# Side-chain swaps in a minibinder against Cse2/CasB

The target is Cse2/CasB, a bacterial type I-E CRISPR-associated protein. Its site is mostly helical and rich in arginine, with leucines, polar residues and some acidic side chains among the positive charges.

Target sequence: MSMDMPFDCGRVRARFDSDALNNGDRAALRHAAKPSDMELLPGLYRLFPGLDTGEPHHRIAYLLPYARHDANAKPLGAQLAAAKISETRVLLVARSDSPTDIEQLRRLLRQLDTALDWKAFGKLLWDWDEFSKRKLVKDYYLAKFSPAKGAE

Starting binder, 91 residues: MRSLEEYLEILKLMIEEAKEVENDPKSDADEIEEVIRQAKNMIKELKEYVKRNPLSEEELKEAKKLLKEAEKMAEKLEKLKKKKKKEERRR

Predicted structure:
């Protein structure tokens, strides 16, 4: 049973950059080894004050330090194609189990060093499932084989 | 739930990822460690699958070949991780 996301991830990303977190919090979130480590970090609770956090919050917090917010950003899959990230890395995310898939996704964000529409992206992380992975792959190949880019 | 074909495909993708990471000078020790750990977990899962399931001679040959290749790649990355950790500490 999927629960509606009770917040706007664009606002959560702005909170990450604000005085709500100190530099130690941001560094700890950035260096966490896996999503479940988030529950041991004060920064998680400063990002989501008053909420009973769980795995969806861990997925969001784990990735949050690695992409800025831009409401006009193209979907992640399209950005991966534009950056010429290999099909291998995209397919690994789609075929891997949690949390391996999310760890792999963070590596891709680190390489891109980009902005995402966190409102839309946060929803994909909130209900992270096979549909989210299919959307990632679809967006990647639609951009990769776009007529505007040609076959070259 | 995974079939042999699915395991082999994932491991092939992980071997290719490892090669990309090995050749990317921007890859740091933390990224390399993640790739190693994830590959080793898949190696373990495939070994357990092979132990518990009857395979044809050809299937077993393919699985063993890919496991050997993945293990060798993980060893190469362990050495690279060590080298990268030394470089990062000099900062």
């Amino acid at each position: 049973m999927s629960m509606d996301m009770p917040f706007d991830c664009g606002r959560v990303r702005a909170r990450f950059d604000s005085d709500a977190l100190n530099n130690g919090d941001r560094a700890a979130l950035r260096h966490a080894a896996k999503p479940s480590d988030m529950e041991l970090l004060p920064g998680l609770y400063r990002l989501f004050p008053g909420l009973d956090t769980g795995e969806p919050h861990h997925r969001i917090a784990y990735l949050l330090p690695y992409a800025r917010h831009d409401a006009n950003a193209k979907p992640l899959g399209a950005q991966l194609a534009a950056a010429k990230i290999s099909e291998t890395r995209v397919l690994l995310v789609a075929r891997s189990d949690s949390p391996t898939d999310i760890e792999q996704l963070r590596r891709l964000l680190r390489q891109l060093d980009t902005a995402l529409d966190w409102k839309a992206f946060g929803k994909l992380l909130w209900d992270w499932d096979e549909f989210s992975k299919r959307k990632l792959v679809k967006d990647y190949y639609l951009a990769k084989f776009s007529p505007a880019k040609g076959a070259e | 739930m995974r079939s042999l074909e699915e395991y082999l495909e994932i491991l092939k993708l992980m071997i290719e990822e490892a090669k990309e990471v090995e050749n990317d000078p921007k890859s740091d020790a933390d990224e390399i460690e993640e790739v190693i750990r994830q590959a080793k977990n898949m190696i373990k899962e495939l070994k357990e699958y092979v132990k518990r399931n009857p395979l044809s001679e050809e299937e077993l040959k393919e699985a063993k070949k890919l496991l050997k290749e993945a293990e060798k790649m993980a060893e190469k990355l362990e050495k690279l991780k060590k080298k990268k950790k030394k470089e990062e500490r000099r900062r």

The binder's first helix faces target residues including T88, L92 and R95, while its second faces T100, E103, R106 and R107. Every residue cited from 86 upward belongs to the target, and lower numbers belong to the binder unless marked otherwise.

All structures and binding outcomes here are computed predictions, not measurements. Each variant is made from and compared with the incumbent, the best design so far.

## 1. D28R

What happens when a loop aspartate becomes arginine?

D28R gives a large predicted loss. D28 forms a salt bridge with target R110, whereas the variant cannot be placed reliably on the target. Repulsion between the arginines is a likely cause. The starting design remains the incumbent.

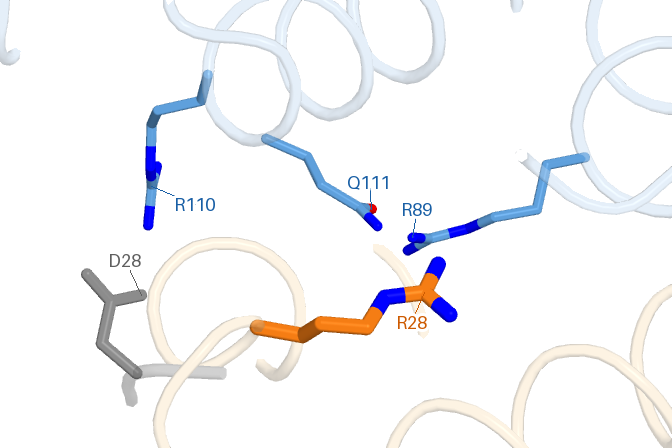
D28R overlaid on the earlier pose, with the old side chain gray, the new one orange and target R89, R110 and Q111 blue. Only one of the repeated predictions is pictured each time, with dashes for its possible hydrogen bonds; the text follows the consensus of the predictions, so the two can differ.

## 2. E9K, E16K, Q38M

How do two lysines in helix 1 and a methionine in helix 2 fare together?

With E9K, E16K and Q38M, the modelled interaction gets weaker. K9 puts a like charge beside target R95, replacing a salt bridge, while position 16 still only grazes T88. M38 keeps contact with T100 but lacks glutamine's hydrogen bonds to E103 and R107, and the D28 bridge to R110 disappears. No single swap can be blamed.

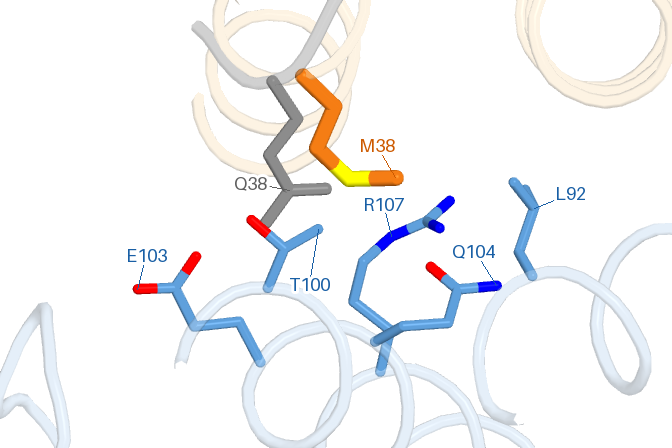
Q38M with target L92, T100, E103, Q104 and R107.

## 3. Q38M

What does the methionine do alone?

Q38M is predicted to bind worse. M38 rests against target L92 and T100, but the hydrogen bonds to E103 and R107 go, as does the D28 bridge to R110. The added nonpolar contact apparently fails to repay these polar losses.

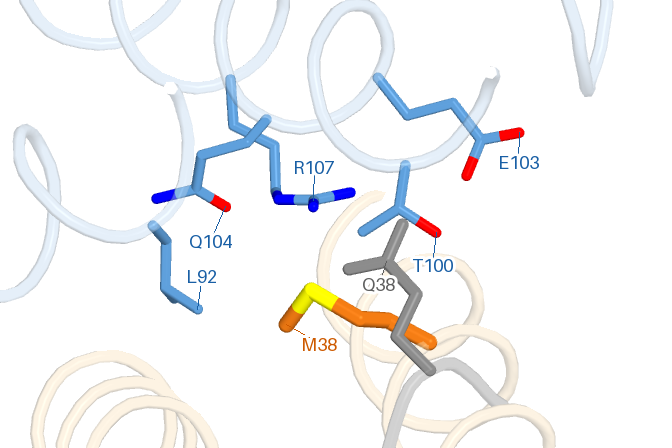
Q38M beside target L92, T100, E103, Q104 and R107.

## 4. E9M

Can methionine stand in for glutamate at position 9?

E9M is predicted to impair binding severely. E9, in helix 1, lies along target R95 and pairs with its charge, and the variant has no dependable binding arrangement. Losing that pairing may matter in this design, though methionine itself could also be a poor fit.

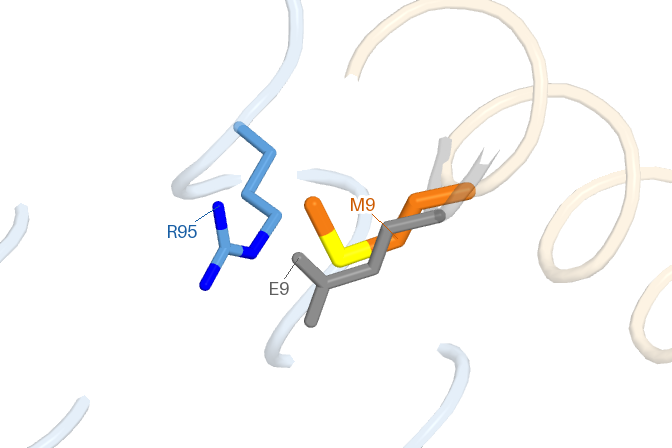
E9M with target R95.

## 5. L13Q

What follows when a leucine in helix 1 turns polar?

L13Q is computed to be highly unfavorable. L13 nestles against target T88 and L92, and with glutamine the binder's placement becomes uncertain. An amide probably suits this nonpolar patch poorly, since burying it costs hydrogen bonds to water.

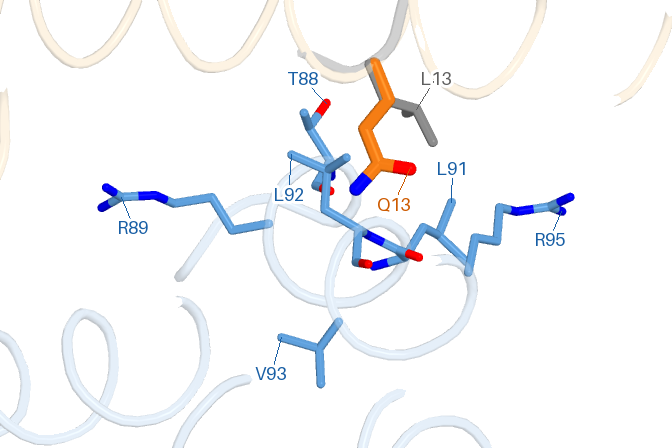
L13Q overlaid on the earlier pose, near target T88, L91, L92 and R95.

## 6. M14E, D28L, E34D

What comes of adding one acid, removing another and shortening a third?

M14E, D28L and E34D bring a large predicted loss. In the incumbent, M14 skims target L92 and Q104, D28 pairs with R110, and E34 bridges R106 and R107. The variant yields no trustworthy complex. Disrupted charge pairing is plausible, but the swaps' effects cannot be separated.

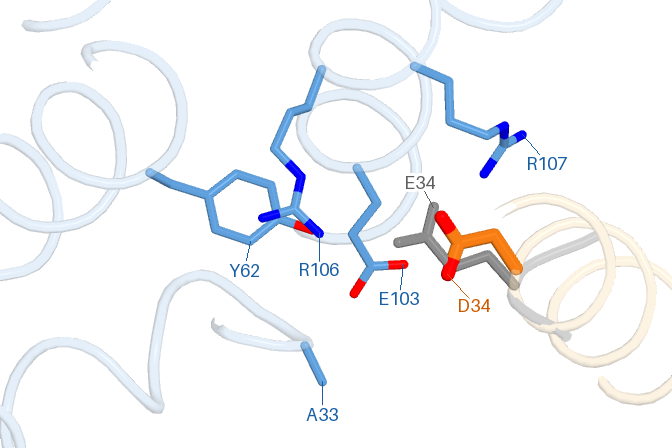
E34D overlaid on the earlier pose, near target E103, R106 and R107.

## 7. E31D

Does length matter when the charge stays the same?

E31D is predicted to bind far worse. E31, in helix 2, forms a salt bridge with target R89 and leans on R107, while D31 merely brushes R107 and R110. E34 and Q38 also lose their polar links to R107, although Q38 gains one to Q104. Aspartate, a methylene shorter, seems to lack the necessary reach.

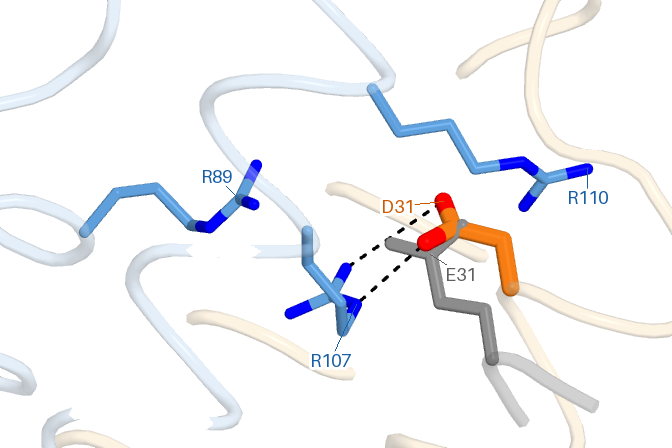
E31D with target R89, R107 and R110.

## 8. L13W

How does position 13 respond to a larger hydrophobic side chain?

L13W makes the modelled interaction much weaker. Leucine's fit against target T88 and L92 gives way to an unresolved placement, perhaps because the indole is too bulky. Together with L13Q, this suggests that both size and nonpolar character count.

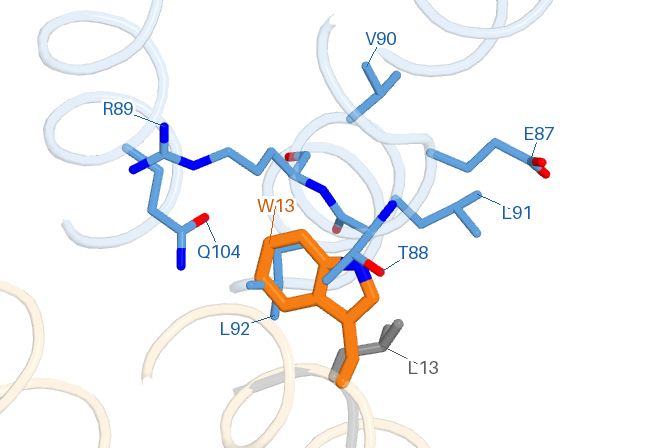
L13W overlaid on the earlier pose, near target T88, R89, L91 and L92.

## 9. M14L

What does a conservative swap at position 14 do?

M14L produces a large predicted loss, leaving no credible docking arrangement. M14, in helix 1, has only glancing contact with target L92 and Q104, so the contacts do not explain the result.

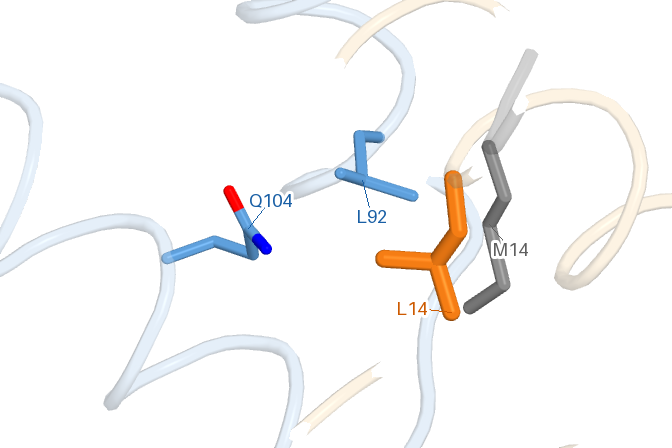
M14L with target L92 and Q104.

## 10. I10E

How does an acid fare at position 10, near a target arginine?

I10E is computed to be strongly unfavorable. I10 sits at the fringe of target L92 and R95, and the variant finds no well-defined position. Charge may disturb the nonpolar packing around helix 1, even with a potential partner nearby.

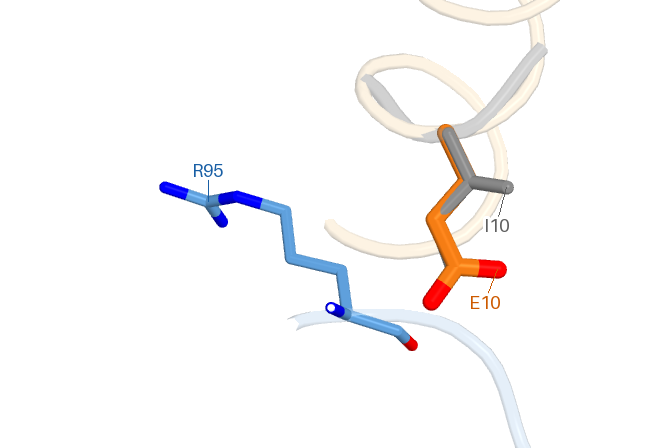
I10E overlaid on the earlier pose, beside target R95.

## 11. R2K

What if one positive residue replaces another near the N-terminus?

R2K is predicted to improve binding and becomes the incumbent. K2 keeps the loop's salt bridge to target D97, and I10 now settles against R95. A small adjustment of helix 1 may be responsible, since the charge pairing is unchanged.

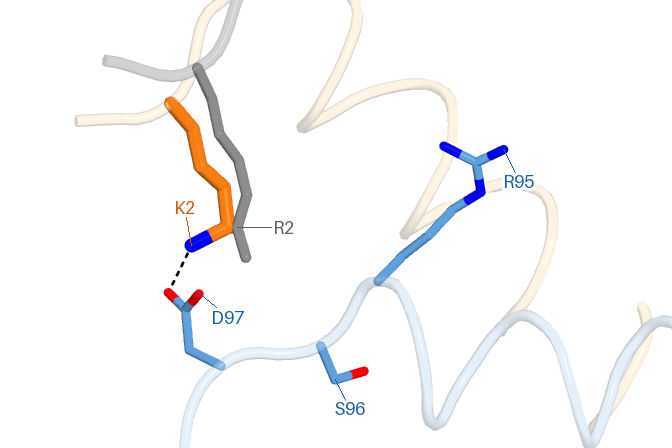
R2K with target R95, S96 and D97.

## 12. E16R, E17A, R37Y

What results from changing charged residues on both contacting helices?

E16R, E17A and R37Y together are predicted to bind much worse, and the complex is no longer well defined. In the incumbent, E16 hardly reaches target T88, E17 touches L92 and bridges R89 and R107, and R37 pairs with E103. Removing those bridges while adding positive charge at 16 probably hurts, but each swap's share is unknown.

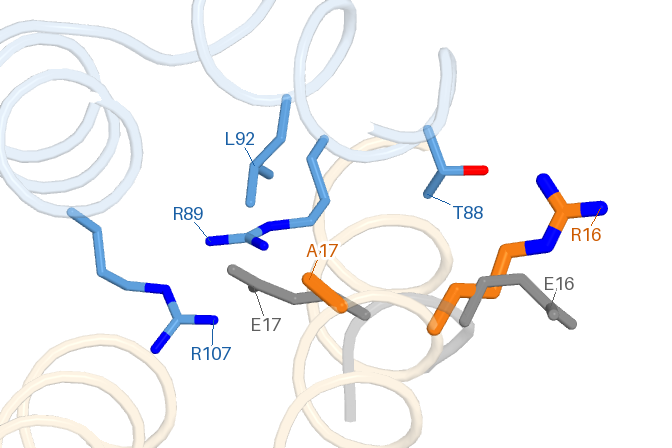
E17A and E16R with target T88, R89, L92 and R107.

## 13. M14Y

How does an aromatic ring fare at position 14?

M14Y gives a predicted loss. Where methionine makes only light contact, Y14 presses on target L92 and hydrogen-bonds to S96. E17 gains a hydrogen bond to Q104, but E9 no longer lies snugly along R95. These changes do not clearly explain the loss, and show that added contacts need not help.

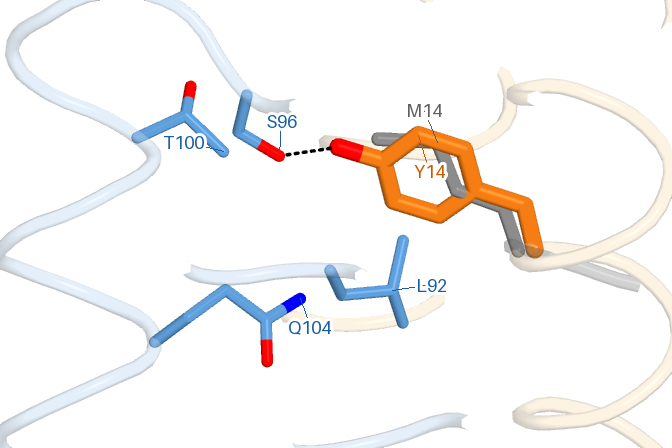
M14Y with target L92, S96, T100 and Q104.

## 14. V21D

What happens when a valine in helix 1 becomes aspartate?

V21D brings a predicted gain and joins R2K in the incumbent. V21 has no lasting target contact, whereas D21 forms salt bridges with R89 and R107. E20 also pairs with R89, E17 hydrogen-bonds to Q104 and E31 leans on R110, although E34 lets go of R107. The carboxylate appears to exploit positive charge that valine cannot use.

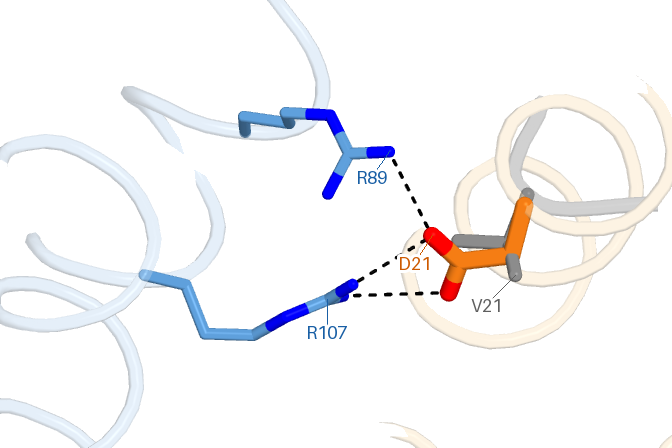
V21D with target R89 and R107.

## 15. E16K, Q38M, E75K

How does this incumbent take lysines in helices 1 and 3 plus methionine at 38?

E16K, Q38M and E75K weaken the modelled interaction. K16 loosens the contact E16 has with target T88, and position 75 stays clear of the target. M38 touches Q104 but gives up T100 and the hydrogen bonds to E103 and Q104. Those losses may contribute, as may added positive charge against a basic site.

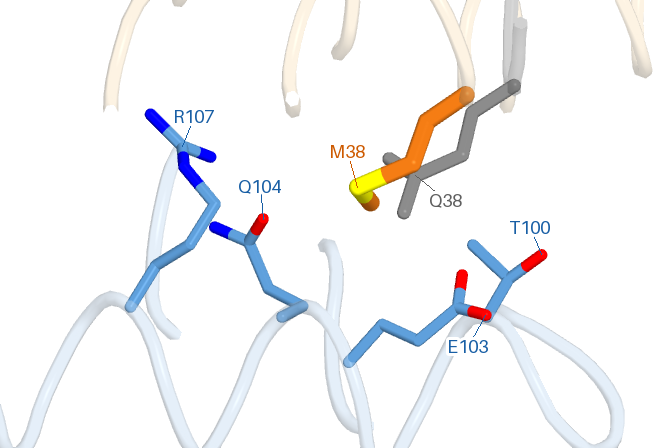
Q38M with target T100, E103, Q104 and R107.

## 16. Q38M

What does the methionine do alone, with K2 and D21 present?

Q38M is again computed to be unfavorable. M38 lies against target E103, Q104 and R107 but cannot replace glutamine's hydrogen bonds. E31 loses close packing with R107 and R110, and V35 with R107. The swap is thus enough for a predicted loss without the added lysines.

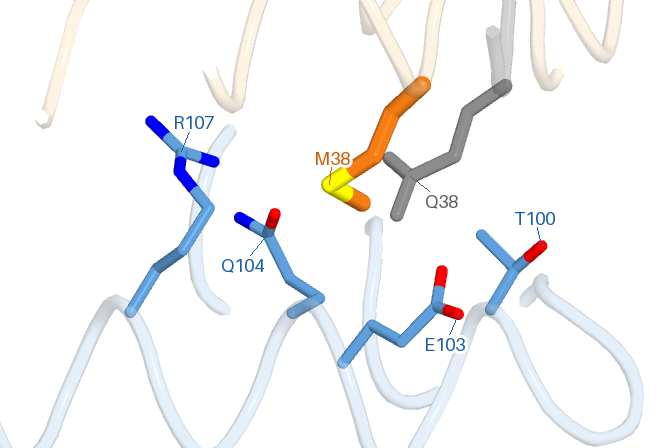
Q38M beside target T100, E103, Q104 and R107.

## 17. E31K

What does reversing the charge at position 31 do?

E31K is predicted to impair binding greatly. In the incumbent, E31 forms salt bridges with target R107 and R110, and the variant cannot be docked with any certainty. These arginines presumably repel lysine. With E31D, this points to a need for both negative charge and reach.

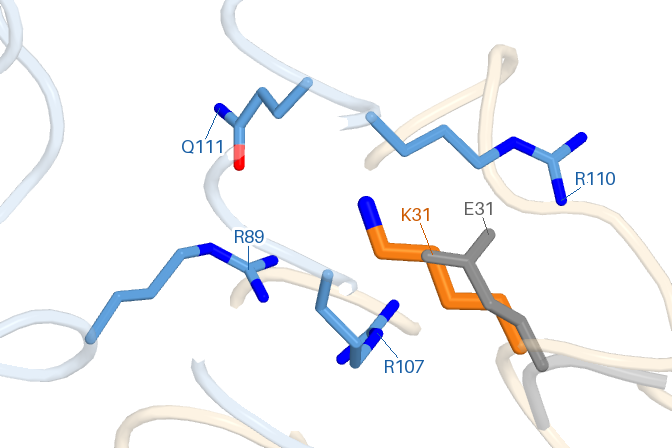
E31K overlaid on the earlier pose, near target R89, R107, R110 and Q111.

## 18. E9L, E17Q, Q38M

What if two acids in helix 1 turn neutral alongside methionine at 38?

E9L, E17Q and Q38M together are predicted to bind better, and all are carried forward. L9 lies along target R95 without a salt bridge. Q17 stays against L92, trading its bridges to R89 and R107 and its bond to Q104 for a hydrogen bond to R107. M38 covers T100, E103 and Q104. E34 regains its bridge to R107, while E31's bridge to that arginine gives way to a backbone hydrogen bond.

Since Q38M alone is computed to be unfavorable, its companions either outweigh it or change its setting. No single swap earns the credit, and the contacts do not explain the contrast with E9M.

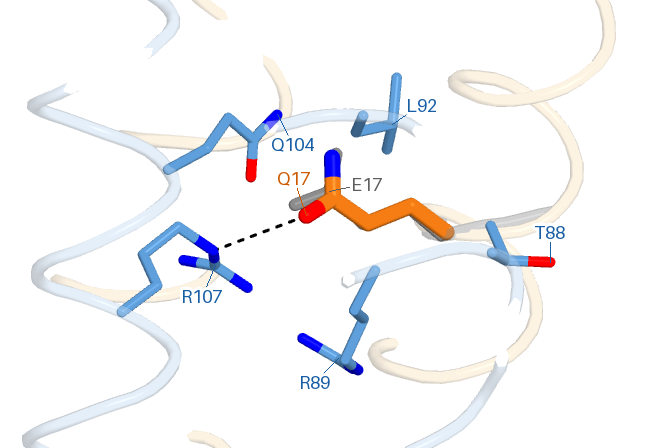
E17Q with target T88, R89, L92, Q104 and R107.

## What this target wants from a binder

The best design carries R2K, E9L, E17Q, V21D and Q38M. It is predicted to bind far better than the start, with a confidently modelled interface.

Final sequence: MKSLEEYLLILKLMIEQAKEDENDPKSDADEIEEVIRMAKNMIKELKEYVKRNPLSEEELKEAKKLLKEAEKMAEKLEKLKKKKKKEERRR

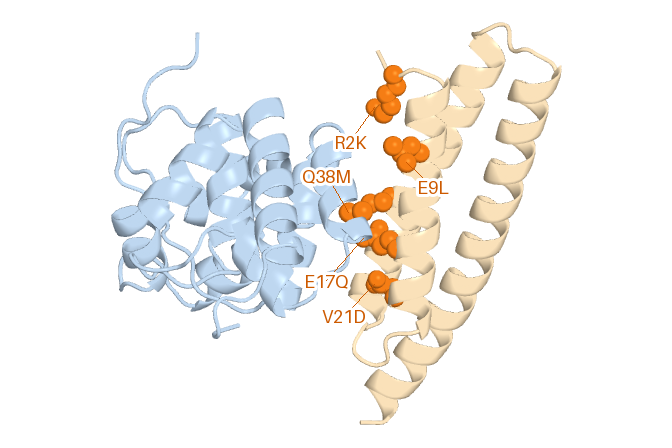
The final complex, with the target pale blue, the binder pale orange and side chains that differ from the start as orange spheres.

The predictions favor acids placed within reach of the target's arginines: binder E20 at R89, D21 between R89 and R107, E31 at R110, and E34 at R106 and R107. Positive side chains belong opposite target acids, with K2 at D97 and R37 at E103.

They also favor moderately sized nonpolar residues along helix 1, with L13 against target T88, L91 and L92, and I10 against R95. Methionine is the best residue tried at 14, despite its scant contact. L9, Q17 and M38 are supported only as a set, and without the other two, glutamine is preferred at 38.

The predictions argue against positive charge at 28 or 31, a shorter acid at 31, an acid at 10, methionine alone at 9, and a polar or bulky residue at 13.